Nanobody substitutions against a bacterial response regulatory domain

The nanobody covers a mostly helical patch on a bacterial response regulatory domain-containing protein, where hydrophobic side chains lie among glutamates and the neighboring loops.

Target sequence: MEKILAIDDEEDILNLIRDILSAEGFEVETSLSAEYGITLLERYSPDLILLDLMLPGMDGWEFLRIIKSDDRFKDVPVILLTCRGELRDKVLGLESGAADYITKPFTPDGLIQRIRTLLKEKEDGQNR

Starting nanobody: EVQLVESGGGLVQAGGSLRLSCVASGISSDLNNMAWYRQPPGNERDWVATITSLGAYYADSVKGRFTVSRDNAKNTLYLQMNSLEPEDTATYYCWDILRQIWGQGTLVTVSS

Computed backbone of the complex, before any changes:
């Protein structure tokens, strides 16, 4: 069972993500903050992280930098959740370390497809 | 029943240093997952630093100048603040991440 960590400060978004992904057979942990998300990594080894960029406190860019600079977590693919499509060039054109992005609001099928694509690519890359 | 009390704030000149303390009391004394925040006058609380079993993490604005640490035997979280700038003026709060408990705050004023 593949494991997802979702970090977003909007509880309704996390509930929606959990409902969608649990129905697809994923194990899902959610966090309302980046800080709490880090504490979950002490005991939860996600195969993929969904990360809202616009978080109070430690924001999504800070969280992404922390994760990608840590050998324990740098290979975990991160999909950024963003409200603004204009950030696409920053995500894709900058060396941010994110694997993909999803614009909010998102459809269930769109979310599932992006996750499954990255998990398949990760699995194929590990054939080295 | 768990309470967090910050201390060590005060007035300091730019370039100076302060060490803040956050003492925990109550049933649980483990400070394994803690954070420092600050609230500049008239603004929202900003994240400063987080310490967990995985390591210590800092906002870009304080990296290299501030150090978070803890002494679990004394139930105390510390924030060492060096090379203080006027922009560091704020009320500083400690935050217990898992218990979701804020301290009362300690005021730091950095004069030019």

Residues are numbered sequentially along each chain, without an antibody numbering scheme. All structures and outcomes here come from prediction, and none is a laboratory measurement. Each trial alters the working design, the best nanobody so far, and is compared with it.

Trial 1 puts alanine in place of Thr52 and phenylalanine in place of Tyr57 in CDR2, and valine in place of Leu98 in CDR3. The modelled interface deteriorates. Positions 52 and 57 largely release target Ile38, Val98 keeps target Tyr36 but loses Thr39, and binder Leu54 leaves target Arg72. Thinner packing may be the cause.

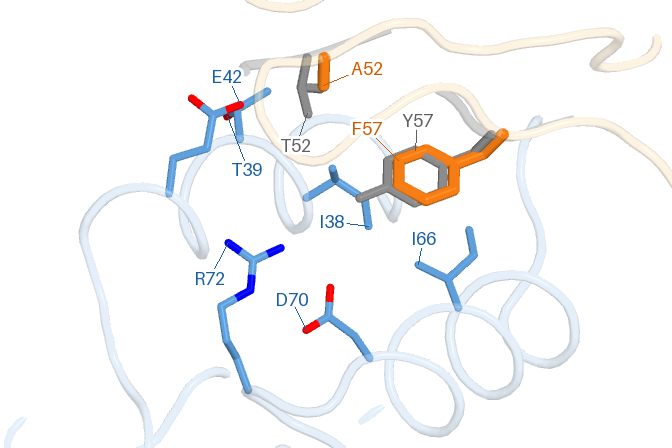
Phe57 and Ala52 near target Ile38 and Ile66, with old side chains gray, new ones orange and target residues blue. These views use one predicted model apiece and draw its polar contacts as dashes; the text follows the consensus of the predictions, so the two can differ.

Trial 2 has arginine in place of Asn33 in CDR1, with alanine in place of Thr52 and glycine in place of Ser53 in CDR2. This is expected to be a much weaker binder, with no reliable placement on the target. Arginine may be too long for Asn33's spot against target Thr39, and the smaller residues remove side chains that meet target Ile38 and Glu42.

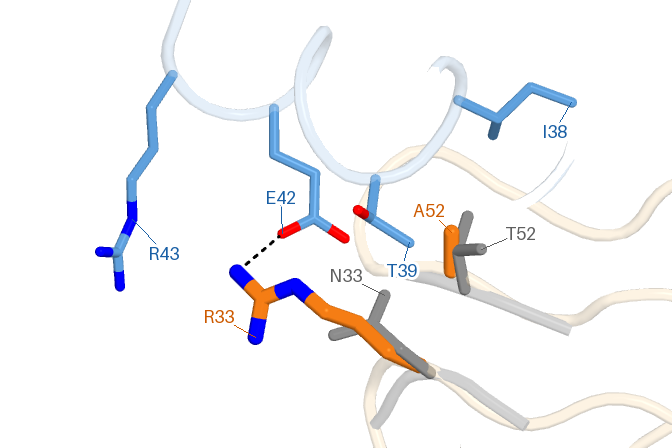
Arg33 and Ala52 with target Ile38, Thr39 and Glu42.

Trial 3 combines lysine in place of Asn33, arginine in place of Tyr57 and proline in place of Ile97 in CDR3. The set is computed to be highly unfavorable, and the binding position becomes uncertain. Arginine brings charge to the greasy target pair Ile38 and Ile66, while proline may distort the loop where Ile97 rests on target Glu35, Tyr36 and Thr39.

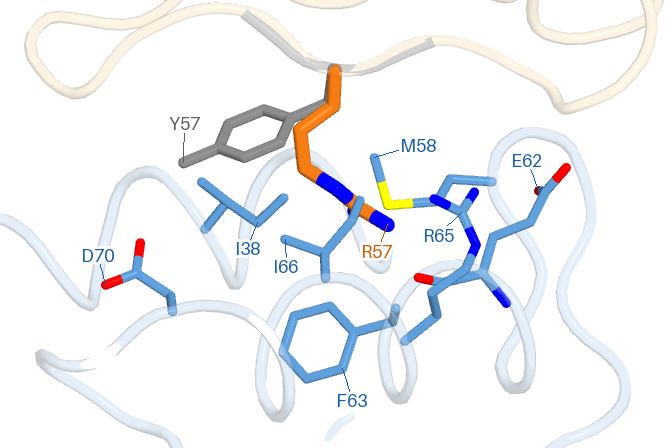
Arg57, overlaid on the earlier pose, near target Ile38 and Ile66.

Trial 4 stays within CDR2, with serine in place of Thr50, asparagine in place of Tyr58 and glycine in place of Ala59. It is expected to hurt. All three original residues only graze the target. Asn58 gains a backbone hydrogen bond with target Arg65, but binder Thr52 slips off target Ile38, perhaps because the trimmed loop is less well supported.

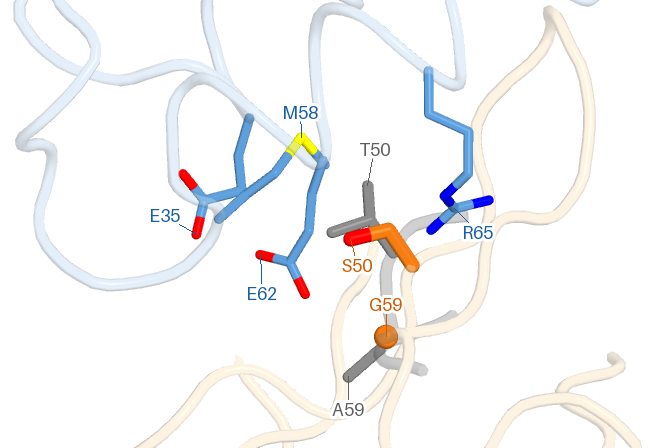
Ser50 and Gly59 with target Glu35, Met58, Glu62 and Arg65.

In trial 5, leucine goes in place of Tyr57, phenylalanine in place of Ile97 and histidine in place of Leu98. Affinity is expected to fall sharply. No dependable complex emerges. Rigid rings may fit poorly where the aliphatic CDR3 pair meets target Tyr36 and Thr39, and leucine offers target Ile38 and Ile66 less surface than tyrosine.

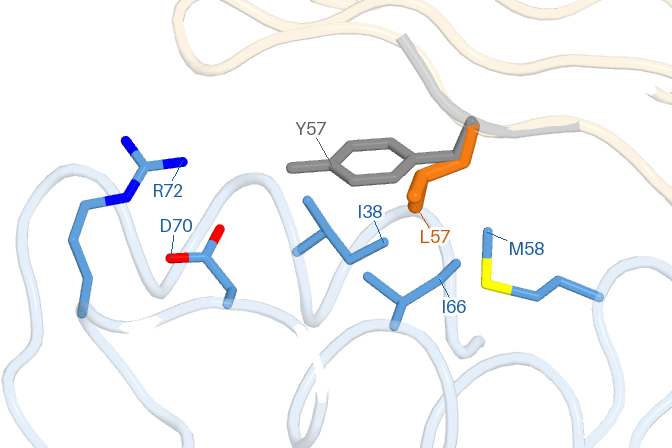
Leu57, superimposed on the earlier pose, with target Ile38 and Ile66.

Trial 6 introduces tryptophan in place of Asn33, arginine in place of Leu54 in CDR2 and histidine in place of Ile97. The modelled interface deteriorates badly, leaving the pose unresolved. Leu54 normally nestles among target Leu41, Glu42, Arg72 and Phe73, so arginine would bring charge to a partly hydrophobic site beside another arginine. The new rings may also crowd target Thr39.

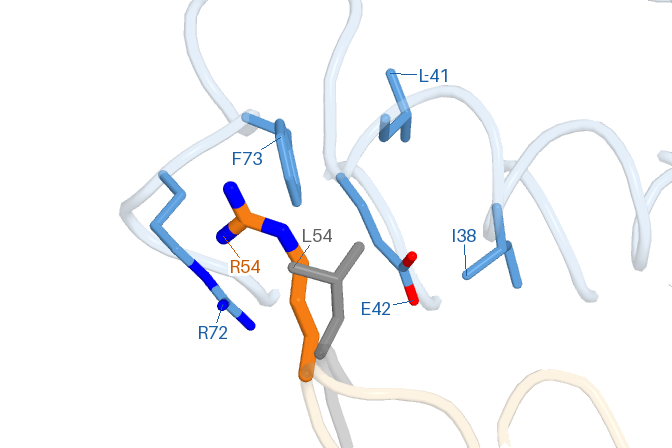
Arg54, laid onto the earlier pose, among target Leu41, Glu42, Arg72 and Phe73.

Trial 7 uses tyrosine in place of Ser53, glutamate in place of Ile97 and glutamine in place of Leu98. A far weaker binder is expected. The nanobody finds no convincing position. Plausibly, the polar CDR3 pair gives up hydrophobic contact with target Tyr36 while Glu97 repels target Glu35. Tyrosine also removes the serine hydroxyl that bonds to target Glu42.

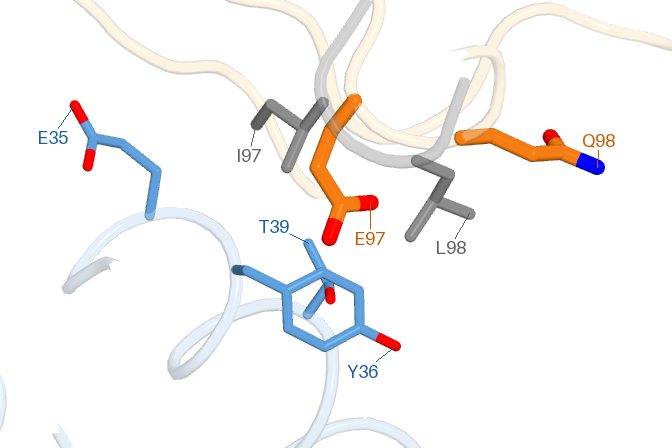
Glu97 and Gln98, overlaid on the earlier pose, facing target Glu35, Tyr36 and Thr39.

Trial 8 takes phenylalanine in place of Tyr57, isoleucine in place of Tyr58 and valine in place of Leu98. Predicted affinity is essentially unchanged. Phe57 covers target Ile38 and Ile66 as tyrosine does, suggesting the hydroxyl is dispensable. Ile58 stays peripheral, and Val98 holds target Thr39 but not Tyr36. Binder Asn33 gains a hydrogen bond to target Glu42, while binder Asp60 nears the like-charged target Glu62. The starting sequence remains the working design.

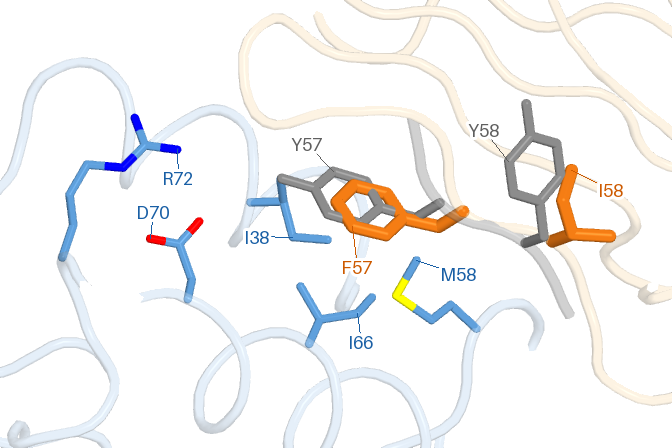
Phe57 and Ile58 with target Ile38, Met58 and Ile66.

Trial 9 sets valine in place of Leu31 in CDR1, glycine in place of Ser53 and valine in place of Leu98. The modelled interface improves, and all three substitutions enter the working design. Position 31 has no lasting target contact before or after. Gly53 keeps the backbone hydrogen bond to target Glu42 while losing serine's side-chain contacts, and Val98 rests on target Tyr36 without Thr39. These contacts do not explain the gain, though glycine might let CDR2 settle more comfortably.

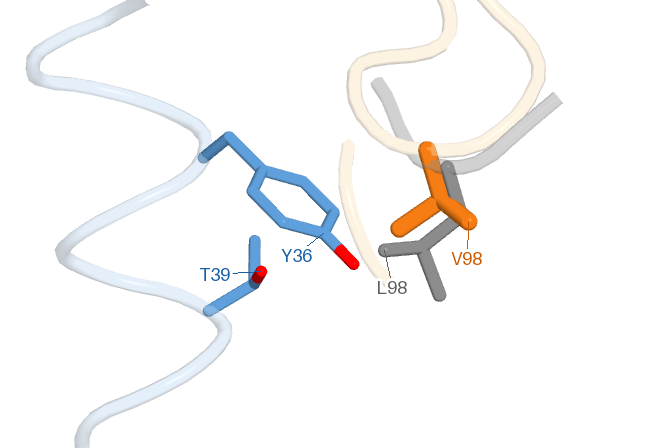
Val98 beside target Tyr36 and Thr39.

Trial 10 has serine in place of Gly53, serine in place of Tyr57 and leucine in place of Ile97. It is expected to reduce affinity greatly. Ser57 abandons target Ile38 and Ile66 for Glu62, Leu97 loses target Tyr36, and Ser53 bonds to target Glu42 through its side chain instead of its backbone. Binder Leu54 shifts from target Leu41 and Glu42 toward Ile66, as though filling the space the ring leaves.

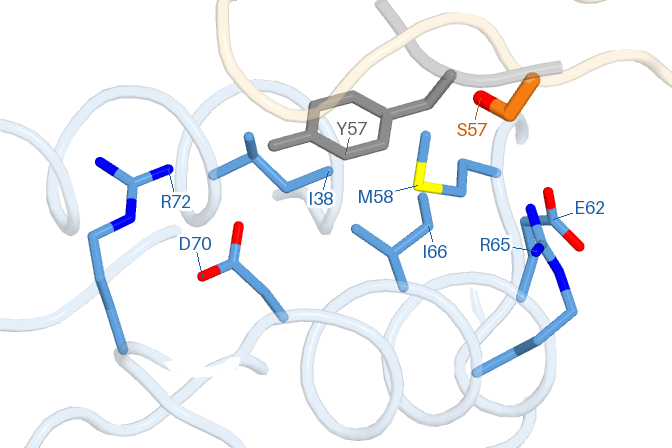
Ser57 with target Ile38, Glu62 and Ile66.

Trial 11 brings alanine in place of Thr52, phenylalanine in place of Tyr57 and aspartate in place of Gln100 in CDR3. The result is expected to be a stronger binder and becomes the working design. Ala52 only brushes target Ile38, Phe57 keeps target Ile66 but loses Ile38, and position 100 stays clear of the target. Binder Leu54 leaves target Arg72, and binder Asp60 loses its salt bridge to target Arg65. Such losses cannot explain the improvement. The same CDR2 pair appears in trial 1, so the outcome seems to depend on the accompanying residues at 31, 53 and 100.

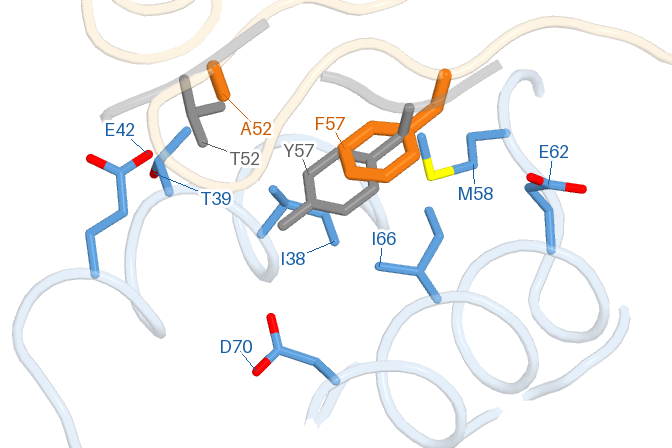
Phe57 and Ala52 near target Ile38, Glu42 and Ile66.

Trial 12 tests alanine in place of Gly53, aspartate in place of Leu54 and isoleucine in place of Val98. The combination is computed to be very unfavorable and yields no trustworthy pose. Leu54 now lies against target Ile38, Leu41 and Phe73, a hydrophobic cluster that would poorly accommodate a carboxylate, especially with target Glu42 nearby.

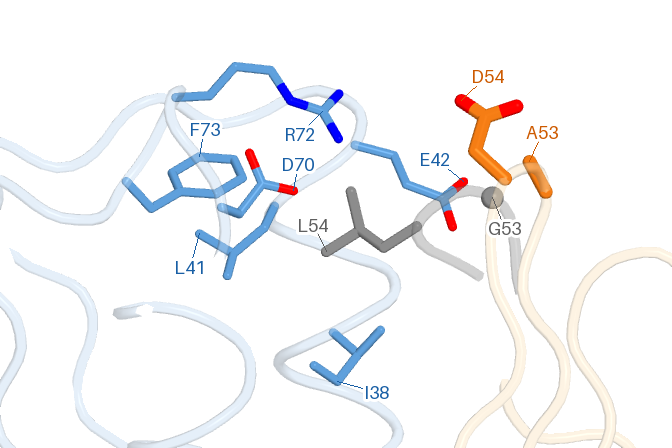
Asp54 and Ala53, superimposed on the earlier pose, with target Ile38, Leu41, Glu42 and Phe73.

With methionine in place of Asn33, proline in place of Gly53 and alanine in place of Leu54, trial 13 is expected to hurt severely. The complex is no longer well defined. Proline restricts the backbone and lacks an amide hydrogen, which could disrupt the bond to target Glu42, and alanine is probably too short to fill leucine's site.

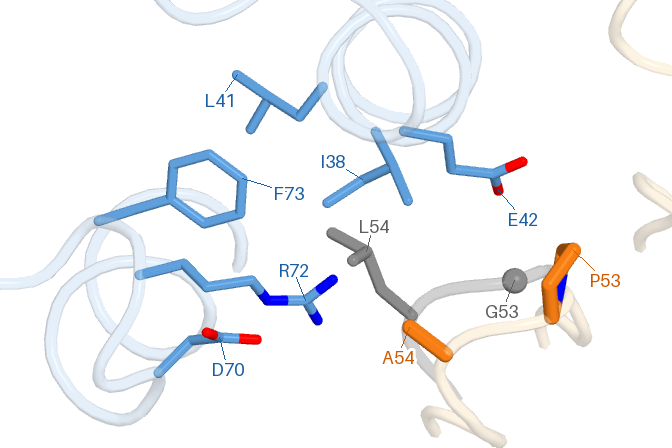
Ala54 and Pro53, laid onto the earlier pose, near target Leu41, Glu42 and Phe73.

Trial 14 puts valine in place of Thr50, histidine in place of Ile97 and isoleucine in place of Val98. A large drop in affinity is expected, and the docking becomes unreliable. Valine roughly preserves the shape of Thr50, which now touches target Met58, and isoleucine is a modest enlargement. The likelier culprit is histidine, a polar ring replacing aliphatic contact with target Glu35, Tyr36 and Thr39.

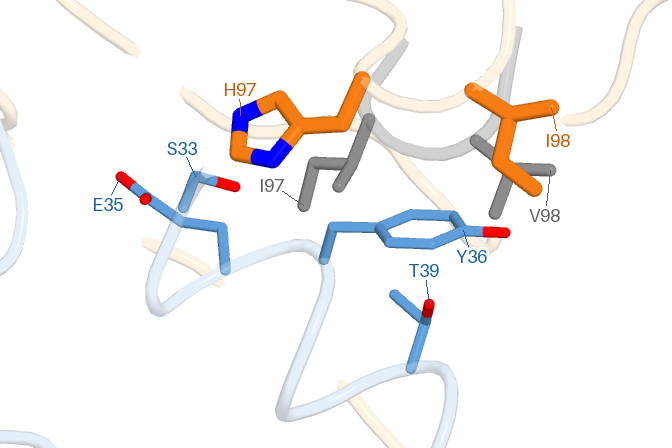
His97 and Ile98, overlaid on the earlier pose, against target Glu35, Tyr36 and Thr39.

Trial 15 has glycine in place of Ser28 and glycine in place of Asn33 in CDR1, plus isoleucine in place of Val98. The modelled interface is about as good as before, and the working design stays. Position 28 remains away from the target, Gly33 scarcely reaches target Thr39, and Ile98 covers target Tyr36 and Thr39 as valine does. This tolerance suggests that Ile98 is not the main problem in trials 12 and 14.

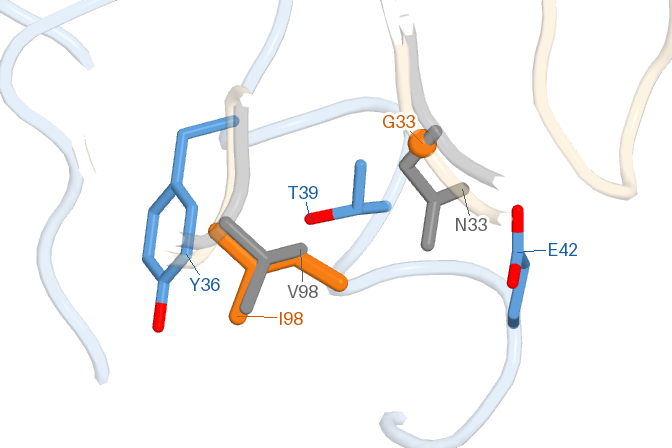
Ile98 and Gly33 with target Tyr36, Thr39 and Glu42.

Trial 16 combines aspartate in place of Asn33, glycine in place of Leu54 and tryptophan in place of Tyr58. It is expected to be a much weaker binder. Asp33 still meets target Thr39 and Trp58 stays at the margin, but Gly54 vacates target Ile38, Leu41 and Phe73. The backbone of binder Gly53 switches from target Glu42 to Arg72, suggesting that leucine also holds the loop in position.

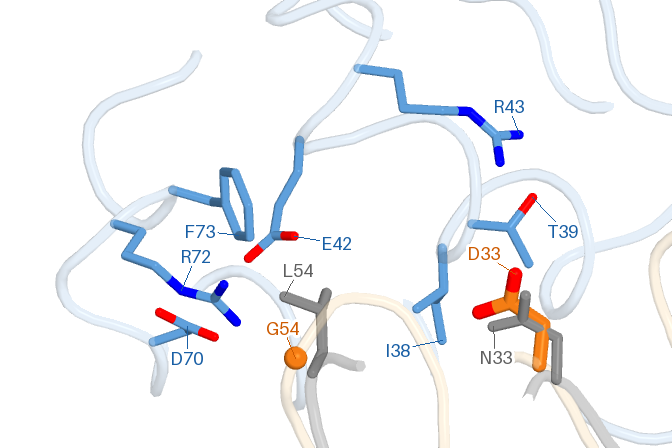
Gly54 and Asp33 with target Ile38, Thr39, Glu42, Arg72 and Phe73.

Trial 17 introduces phenylalanine in place of Gly53, leucine in place of Phe57 and valine in place of Ile97. These are computed to be unfavorable. Leu57 and Val97 keep their predecessors' partners. Phe53 spreads over target Ile38, Leu41, Glu42, Arg72 and Phe73, but the backbone bond to Glu42 disappears and binder Leu54 loses target Leu41. The ring seems to compete with its neighbor for one site.

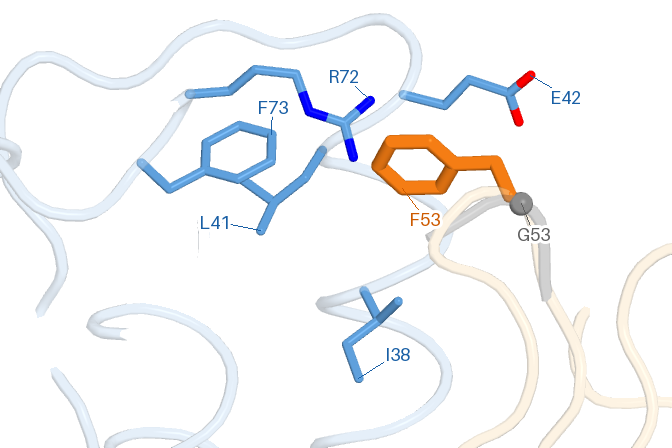
Phe53 among target Ile38, Leu41, Glu42, Arg72 and Phe73.

Trial 18 uses threonine in place of Val31, serine in place of Gly53 and glutamine in place of Asp100. The modelled interface deteriorates greatly. Ser53 regains side-chain hydrogen bonding and packing with target Glu42, positions 31 and 100 remain out of contact, and binder Trp95 in CDR3 loses target Glu35. The contacts account poorly for so large a change, which may arise from loop shape.

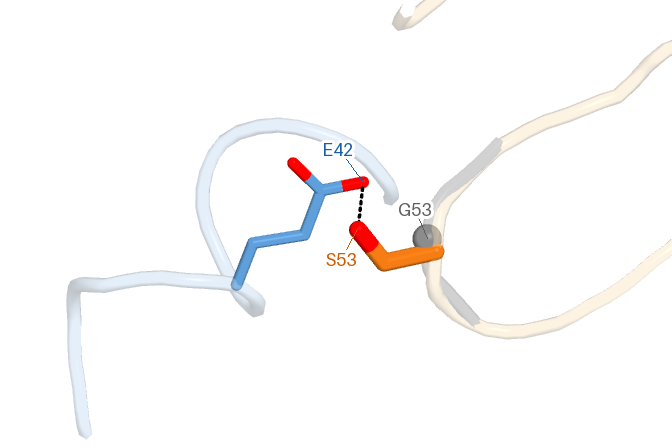
Ser53 next to target Glu42.

Trial 19 places tyrosine in place of Thr50, tryptophan in place of Phe57 and tyrosine in place of Ile97. The set is expected to reduce affinity steeply, and no credible pose remains. Each substitution adds bulk at an occupied site, facing target Met58, Ile66 and Tyr36 respectively, so crowding is a reasonable inference.

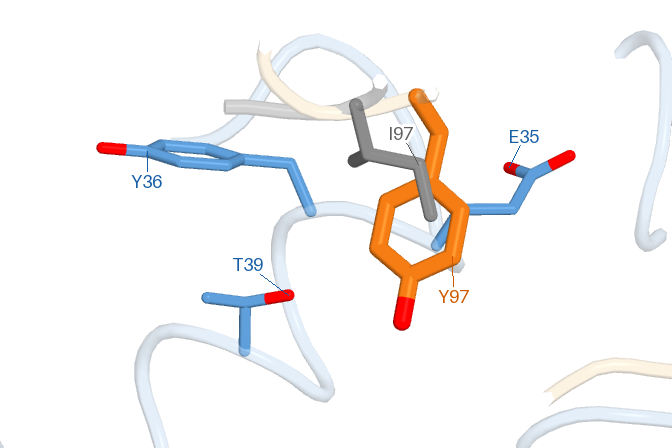
Tyr97, superimposed on the earlier pose, facing target Glu35, Tyr36 and Thr39.

The best design is the one from trial 11, carrying Val31, Ala52, Gly53, Phe57, Val98 and Asp100. It is expected to be a far stronger binder than the starting nanobody, and its interface is predicted with confidence.

Final nanobody: EVQLVESGGGLVQAGGSLRLSCVASGISSDVNNMAWYRQPPGNERDWVATIAGLGAFYADSVKGRFTVSRDNAKNTLYLQMNSLEPEDTATYYCWDIVRDIWGQGTLVTVSS

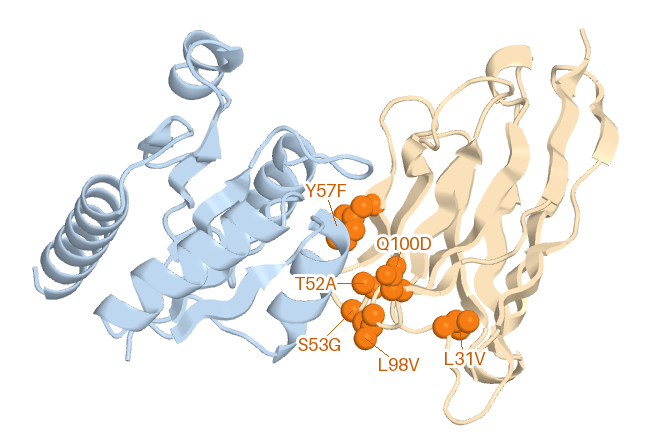
The final complex, with the target pale blue, the binder pale orange and side chains that differ from the start as orange spheres.

The predictions favor well-fitted hydrophobic side chains on this target, although every trial changes several positions and individual preferences are inferred. Binder Leu54 fills the site at target Ile38, Leu41 and Phe73, and phenylalanine or tyrosine at 57 covers target Ile66. Binder Ile97 lies across target Glu35, Tyr36 and Thr39, with valine or isoleucine beside it at 98. In the framework, which no trial alters, Tyr37 hydrogen-bonds to target Glu35 and Trp47 rests on target Gly57, Met58 and Glu62.

The favored design has glycine at 53, bonding to target Glu42 through its backbone, and compact residues at 33, 50 and 52. Val31 and Asp100 accompany the predicted gains without steady target contact. The predictions argue against charged or tiny residues at 54 and 57, rings or polar groups at 97, and long or bulky side chains at 33. An extra hydrogen bond does not by itself make a design more favorable.